A glutamate near the amino terminus, flanked by leucines, marked one edge of a largely hydrophobic site on subunit IIA of a Pseudomonas PTS sugar transporter. The binder was a nanobody, numbered sequentially along its chain, as was the target.

Target: MLELDASQIQMGGQAADKQAVLAMLGEALAAAGLATADYLAGLQAREAQGSTFLGQGIAIPHGTPQTRDQVLRTGVCLIQFPDGVDWGNGQQVYLAIAIAAQSDEHL

Starting nanobody: QVQLVESGGGLVQAGGTLKLSCAASGSISSKLFLAWYRQAPGKQRELVASILVDIFIDYADSVKGRFTISKDNAENTLYLRMNSLKPEDTAVYYCKAILVTPRRIDTYWGQGTQVTVSS

The two are predicted to dock like this:
């Protein structure tokens, strides 16, 4: 179940660029027991295939199918960036939502 | 401040259908997380269905295929359509919303609506 509680959201995040955000999210997913540390490579690979920017200051970084084995439990980690992070193409991200999913049925 | 008010609960026979509504006093179009929870007597509150960032819809295994979560941004209302109801679906149903602003996270809960499914 993709359940969210306010305690799962890190406020006041600061990052220099997209890659720093992905690293922070990979660490948060691992610290929460949702994924292994190796899942960060999945976040990076997926983002390189095409931006996970949703619009309205939100990005949804997630892994590739090849890194699904690194997901320990389905869940999310969220970091809010009050000053924004350049996501490329004139896009600014203020909320990054890292998704660890054991299947593709979450749509 | 956002207030959430559930309605549409009641007594229904097993196999029946109910549609719950959760009316919000403010916009739900930008809500991060919208969800229905339920709590049966003597049990912990459990997540039933959720919408994350208008994209990821999830259901508890016990309700998958029977319940449908949806929302109407124009009416600022979250819905739960419950088909093929069973006695074990008897609970108080609550809606939840999480909003994120640049300065804070706000969590809102409704007061709940009772659903009773008779055998």
């Amino acid at each position: 179940m993709l359940e969210l509680d306010a305690s799962q959201i890190q406020m006041g995040g600061q990052a220099a660029d997209k890659q720093a955000v992905l690293a922070m999210l990979g660490e948060a997913l691992a610290a929460a027991g949702l994924a292994t540390a190796d899942y960060l490579a999945g976040l990076q690979a997926r983002e390189a295939q095409g931006s996970t920017f949703l619009g309205q200051g939100i990005a949804i970084p997630h892994g590739t199918p090849q890194t699904r084995d690194q997901v320990l439990r389905t869940g999310v980690c969220l970091i809010q960036f009050p000053d924004g992070v350049d996501w490329g193409n004139g896009q600014q991200v203020y909320l990054a939502i890292a998704i660890a999913a054991q299947s593709d049925e979450h749509l | 401040q956002v207030q959430l008010v559930e309605s549409g609960g009641g007594l229904v026979q097993a196999g029946g259908t109910l549609k719950l509504s959760c009316a919000a006093s403010g916009s739900i179009s930008s809500k991060l997380f919208l969800a229905w929870y339920r709590q049966a007597p003597g049990k912990q509150r459990e997540l039933v269905a959720s919408i994350l960032v208008d994209i990821f819809i999830d259901y508890a295994d016990s309700v998958k295929g029977r319940f449908t979560i949806s929302k109407d941004n124009a009416e600022n209302t979250l819905y739960l359509r419950m088909n093929s109801l069973k006695p074990e679906d008897t609970a108080v149903y609550y809606c939840k919303a999480i909003l994120v602003t640049p300065r804070r996270i706000d969590t809102y809960w409704g007061q709940g609506t009772q659903v009773t499914v008779s055998s």

All structures were computed, and every statement about binding rested on a prediction rather than a measurement. Each round mutated the best design so far, called the template. Below, mutated residues belong to the binder and the residues they touch to the target.

Round 1 introduced L32V+I105L. Leu32 in CDR1 had rested on Leu4, Leu78 and Leu95, and Ile105 in CDR3 on Ala6, Ile9 and Met11. Predicted binding was greatly improved, and the variant became the template. Val32 only grazed the target, Leu105 kept the same partners, and binder Thr101 gained a backbone hydrogen bond to target Gln80, although binder Lys96 lost its salt bridge to Asp5. A smaller residue 32 may have let CDR3 settle, but neither mutation was tested alone.

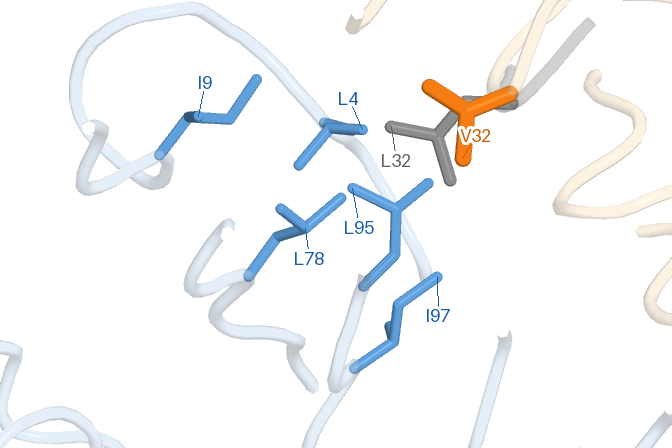
L32V near target Leu4, Leu78, Leu95 and Ile97, with the old side chain gray, the new one orange and target residues blue. Dashes in these pictures mark polar contacts in a single prediction; the text follows the consensus of the predictions, so the two can differ.

In round 2, F33M+F56Y altered Phe33 in CDR1, which lay against Glu3 and Leu4, and Phe56 in CDR2, which sat among Leu2, Ile60, Ile99 and Leu107. The variant ranked far lower. Met33 retained only Leu4, while Tyr56 kept its neighbors and added His106. Losing the ring beside Glu3 or placing a hydroxyl among aliphatic side chains could have been responsible.

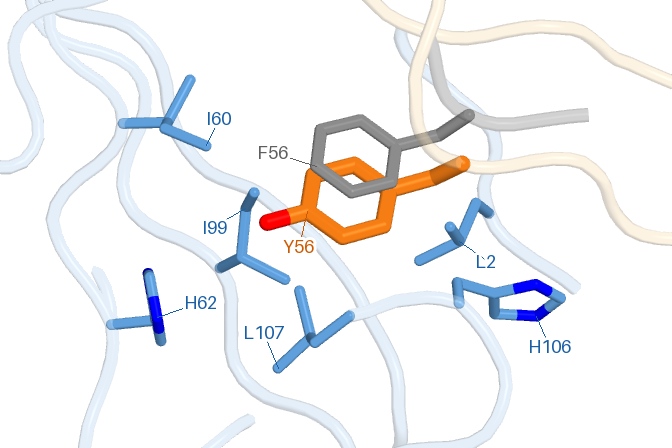
F56Y among target Leu2, Ile60, Ile99, His106 and Leu107.

Round 3 tested L52F at a CDR2 leucine that brushed Leu2, Leu4 and Val76. Predicted affinity was lower. Phe52 packed against Leu4, Val76 and Ile97, so the added contact brought no benefit, perhaps because a rigid ring crowded this spot.

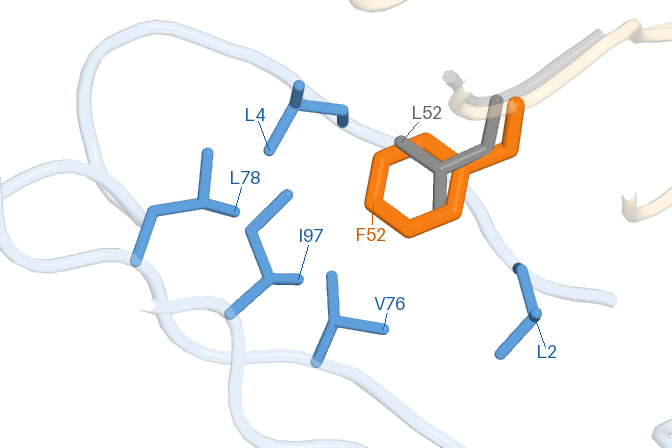
L52F with target Leu2, Leu4, Val76 and Ile97.

Round 4 combined L52A+D58Y. Leu52 made the same light contacts, while Asp58 in CDR2 lay on Met1 and hydrogen-bonded to His106 and the Leu2 backbone. Predicted binding was sharply reduced, and the complex could not be modelled reliably. A gap at position 52 or excess bulk at 58 was a plausible cause.

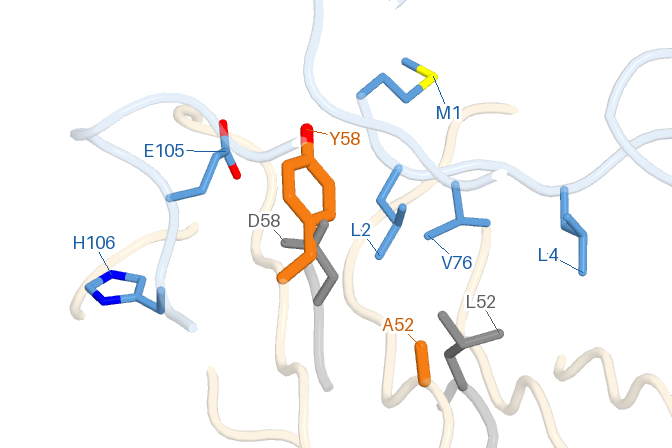
D58Y and L52A with target Met1, Leu2, Leu4, Val76 and His106.

S50E+V53F followed in round 5, both in CDR2, where Ser50 had skimmed Leu2 and Val53 had leaned on target Ile58. This design ranked far below the template. Glu50 reached Met1 and bonded to the Leu2 backbone, and Phe53 met Ile97, but binder Phe56 lost its packing on Leu2 and Asp58 its bond there. The larger side chains may have displaced their neighbors.

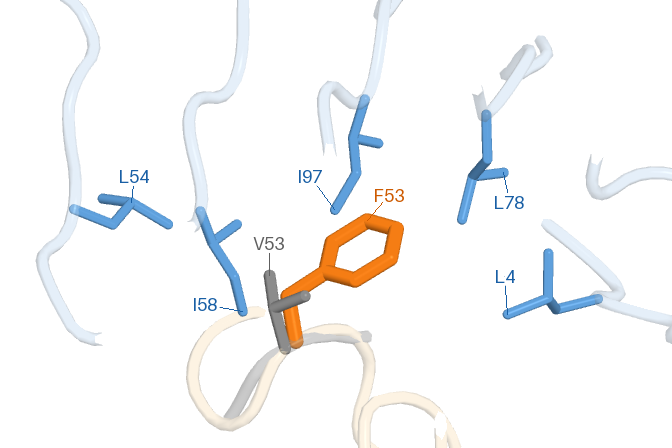
V53F near target Leu54, Ile58 and Ile97.

Round 6, V32L+V53G, replaced the valine grazing Leu4, Leu78 and Ile97 and the valine on target Ile58. Predicted affinity was much lower. Leu32 pressed on Leu4 and Ile97, whereas Gly53 made only faint contact with Leu54 and Ile60. Glycine probably gave up useful packing and loosened CDR2, though the restored leucine may have contributed.

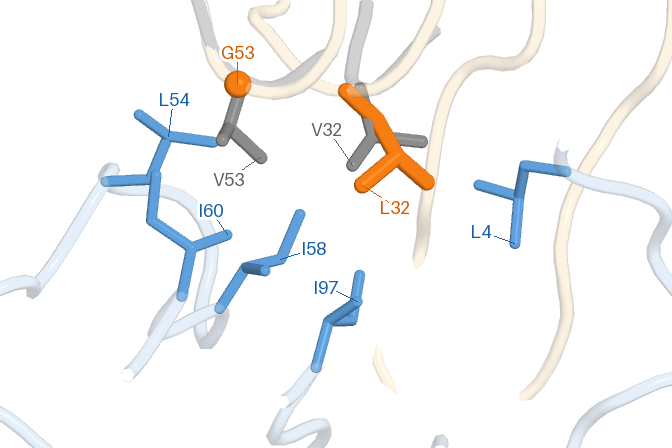
V32L and V53G with target Leu4, Leu54, Ile58, Ile60 and Ile97, the old binder laid onto the new pose.

Round 7 made the single mutation F33L, replacing the ring against Glu3 and Leu4. Predicted binding was strongly reduced. Leu33 touched only Leu4, the hydrogen bond from framework Tyr37 to target Glu3 disappeared, and binder Val100 left Met11 and Gln80. Hydrophobicity alone was evidently insufficient; a broad aromatic face probably helped hold Glu3 in position.

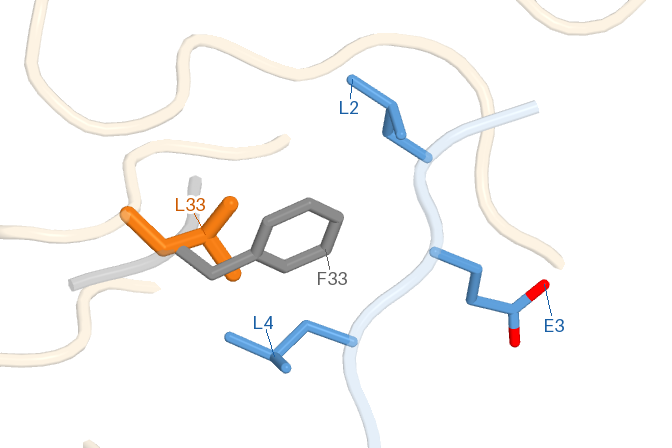
F33L beside target Leu2, Glu3 and Leu4.

In round 8, F33R+S50A+L52Y changed that ring along with two residues in light contact, Ser50 with Leu2 and Leu52 with Leu2, Leu4 and Val76. The variant ranked much lower and yielded no dependable binding geometry. Any charge attraction between Arg33 and Glu3 apparently failed to offset the combined changes.

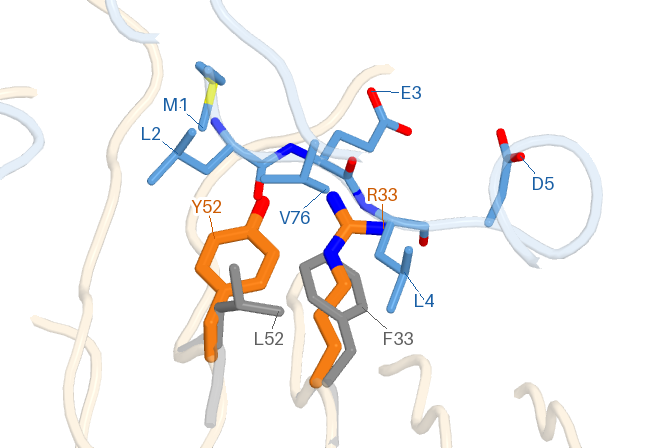
L52Y and F33R near target Leu2, Glu3, Leu4 and Val76, the variant laid onto the earlier design's pose.

Round 9 applied I55L+D58S+L105I. Ile55 in CDR2 had touched Leu54; Asp58 had engaged Met1, Leu2 and His106; and Leu105 had covered Ala6, Ile9 and Met11. Predicted binding was essentially unchanged, and the template was retained. Both aliphatic replacements kept their partners, and Ser58 preserved the Leu2 backbone bond while losing His106. Similar side chains seemed interchangeable here, and the His106 bond dispensable.

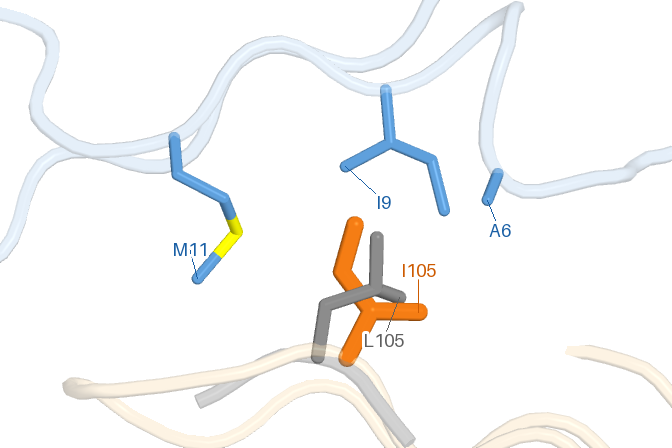
L105I against target Ala6, Ile9 and Met11.

Round 10 altered CDR3 with P102N+R103Q+R104W. Pro102 had packed on Pro82 and bonded through its backbone to Gln80, while Arg103 brushed Met11 and Gln80, and Arg104 only Met11. Predicted affinity was far lower. Asn102 and Gln103 made no lasting contact, Trp104 remained peripheral, and binder Val100 lost Met11 and Gln80. Proline may have been maintaining the loop's shape.

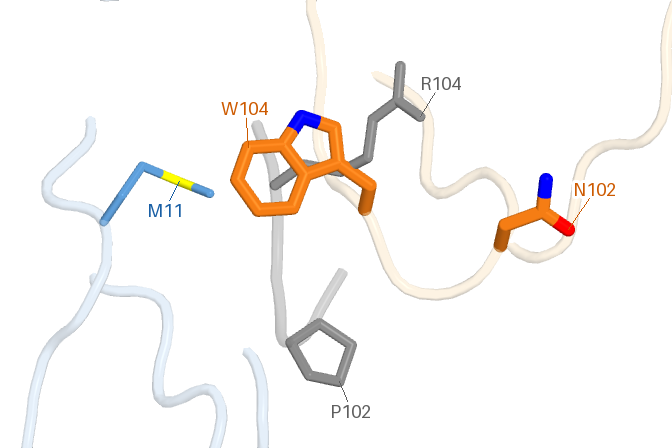
P102N and R104W with target Met11, the old binder laid onto the new pose.

In round 11, V53I lengthened the side chain resting on target Ile58. The variant ranked higher and was adopted as the template. Ile53 now packed on Ile97 in a target strand. Because Phe53 had also reached Ile97, the gain probably reflected the fit of a modest, branched extension more than that contact itself.

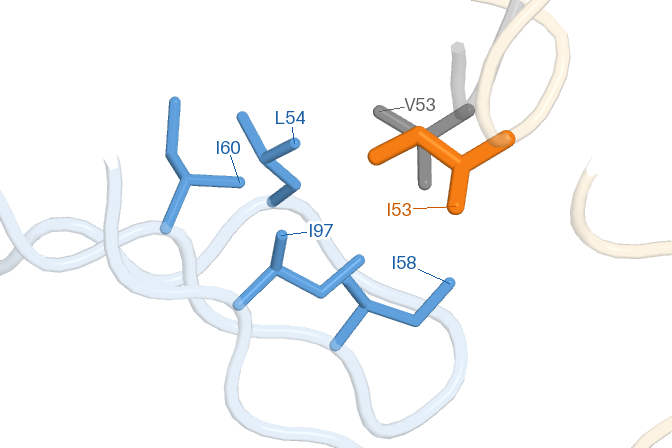
V53I among target Leu54, Ile58, Ile60 and Ile97.

Round 12 tested V32L+F33I+V100T. Val32 had grazed Leu4 and Leu95, Phe33 had covered Glu3 and Leu4, and Val100 in CDR3 had packed on Met11 and Gln80. Predicted binding was greatly reduced, with no trustworthy model of the complex. Loss of the ring might have sufficed, as in round 7, leaving the other mutations hard to judge.

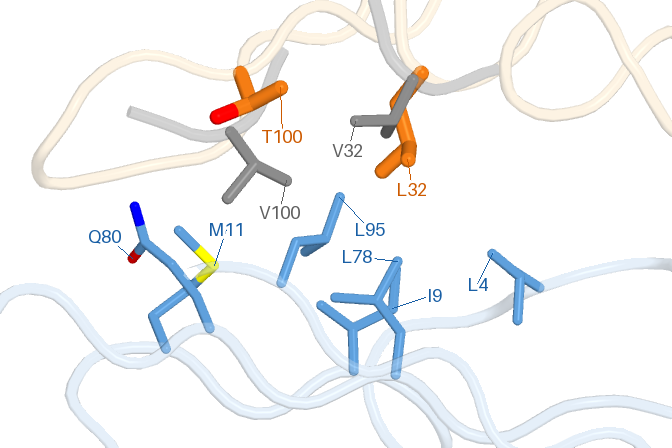
V100T and V32L with target Leu4, Ile9, Met11, Gln80 and Leu95.

F33M+Y59W+I98L made up round 13. Besides the ring on Glu3 and Leu4, it replaced Tyr59, a CDR2 residue just reaching Met1, and Ile98, a CDR3 residue spanning Leu4, Asp5 and Ile9. The design ranked far lower. Met33 and Leu98 each held only Leu4, Trp59 made no stable contact, and binder Tyr37 again lost its bond to Glu3. Thinner packing along the target's amino-terminal segment was the likely reason.

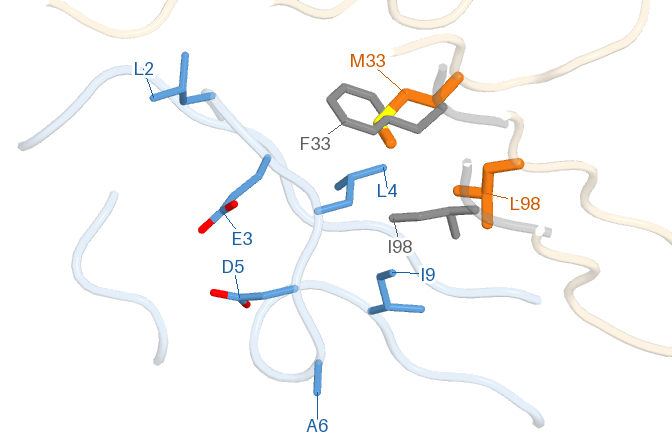
I98L and F33M along target Glu3, Leu4, Asp5 and Ile9.

Round 14, Y59W+R104Q+T107N, concerned rim residues that lightly touched Met1, Met11 and Ala6, respectively. Predicted affinity was lower. The replacements stayed marginal, with Asn107 also brushing Asp5, and binder Lys96 regained its salt bridge to Asp5. These contacts did not explain the decline.

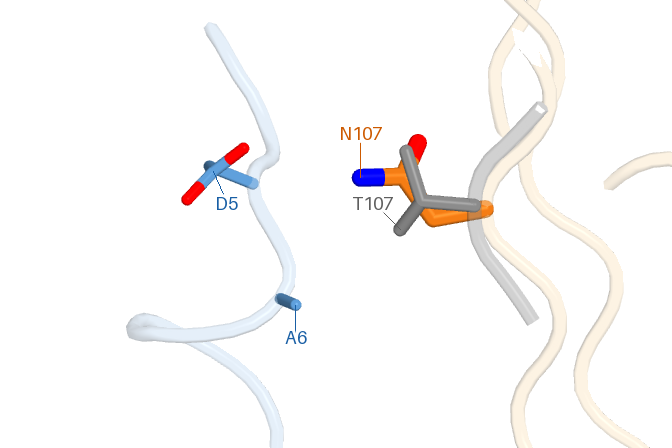
T107N near target Asp5 and Ala6.

In round 15, F33I+F56T+R104T removed the rings of Phe33, on Glu3 and Leu4, and Phe56, on Leu2, Ile60, Ile99 and His106, along with the arginine skimming Met11. Predicted binding was severely reduced, and no credible arrangement of the chains emerged. The smaller side chains presumably left both aromatic sites underfilled.

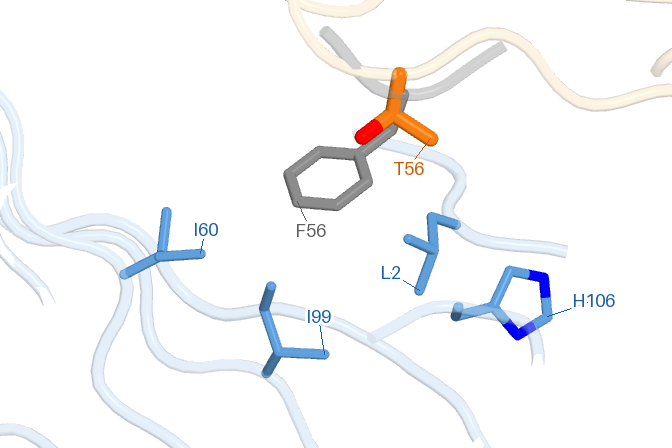
F56T with target Leu2, Ile60, Ile99 and His106, the variant laid onto the earlier design's pose.

Round 16 introduced K31M+D58S+R103K. Lys31 in CDR1 had no persistent partner, Asp58 engaged Met1, Leu2 and His106, and Arg103 grazed Met11. Predicted binding was improved, and this variant became the template. Met31 stayed off the target, Lys103 remained marginal and Ser58 kept only Met1, while binder Ser50 regained a bond to the Leu2 backbone. That bond had also appeared in lower-ranked variants, so the contacts offered no clear explanation.

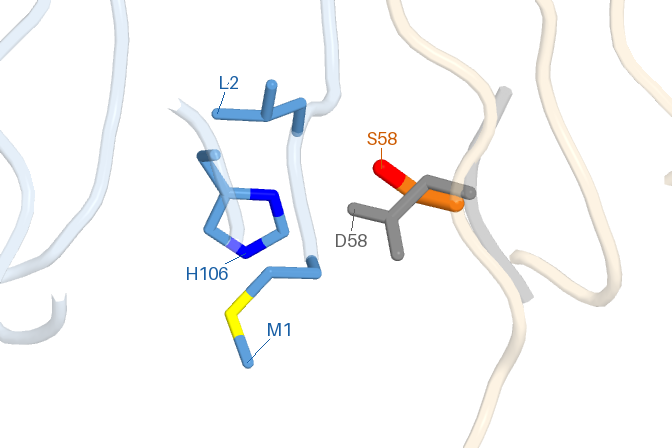
D58S beside target Met1, Leu2 and His106.

Round 17 paired F33W+S58D, at the ring on Glu3 and Leu4 and the serine on Met1. Predicted affinity was about the same, and the template was kept. Trp33 covered Glu3 and Leu4 and extended to Leu2, while Asp58 restored its bonds to His106 and the Leu2 backbone. A larger aromatic residue thus appeared acceptable at position 33, at least alongside Asp58.

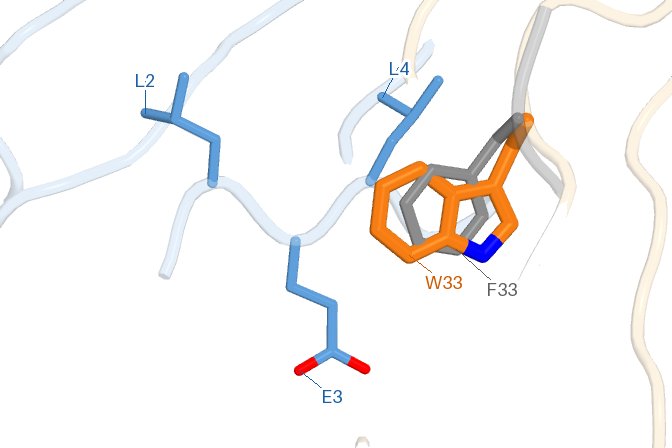
F33W against target Leu2, Glu3 and Leu4.

The best design was that of round 16, carrying K31M+L32V+V53I+D58S+R103K+I105L. It ranked far higher than the starting nanobody, and its interface was modelled with confidence.

Final nanobody: QVQLVESGGGLVQAGGTLKLSCAASGSISSMVFLAWYRQAPGKQRELVASILIDIFISYADSVKGRFTISKDNAENTLYLRMNSLKPEDTAVYYCKAILVTPKRLDTYWGQGTQVTVSS

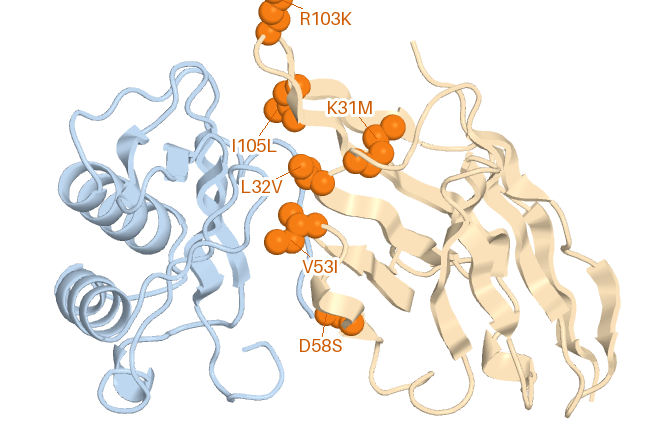
The final complex, with the target pale blue, the binder pale orange and side chains differing from the start as orange spheres.

The predictions favored a binder that covered the target's amino-terminal segment and the adjoining hydrophobic strands with closely fitted side chains. The clearest preference was for an aromatic residue at binder position 33, over target Glu3 and Leu4, with binder Tyr37 hydrogen-bonding to Glu3; every variant lacking that ring ranked far lower. In CDR2, the predictions favored leucine over phenylalanine at 52, isoleucine at 53 against target Ile97, and, less certainly, phenylalanine at 56 among Leu2, Ile60, Ile99 and His106. Serine or aspartate served at 58.

In CDR3, the best designs placed Ile98, Val100 and Leu105 along the target stretch from Leu4 to Met11, with the backbone of Thr101 and Pro102 bonding to target Gln80. Valine at binder position 32 accompanied the largest gain but was never isolated. Bulkier residues at 50, 52 or 58, glycine or phenylalanine at 53, and replacement of Pro102 all appeared only in lower-ranked designs, mostly with other mutations. Extra contacts, including a salt bridge to target Asp5, were no assurance of higher predicted affinity.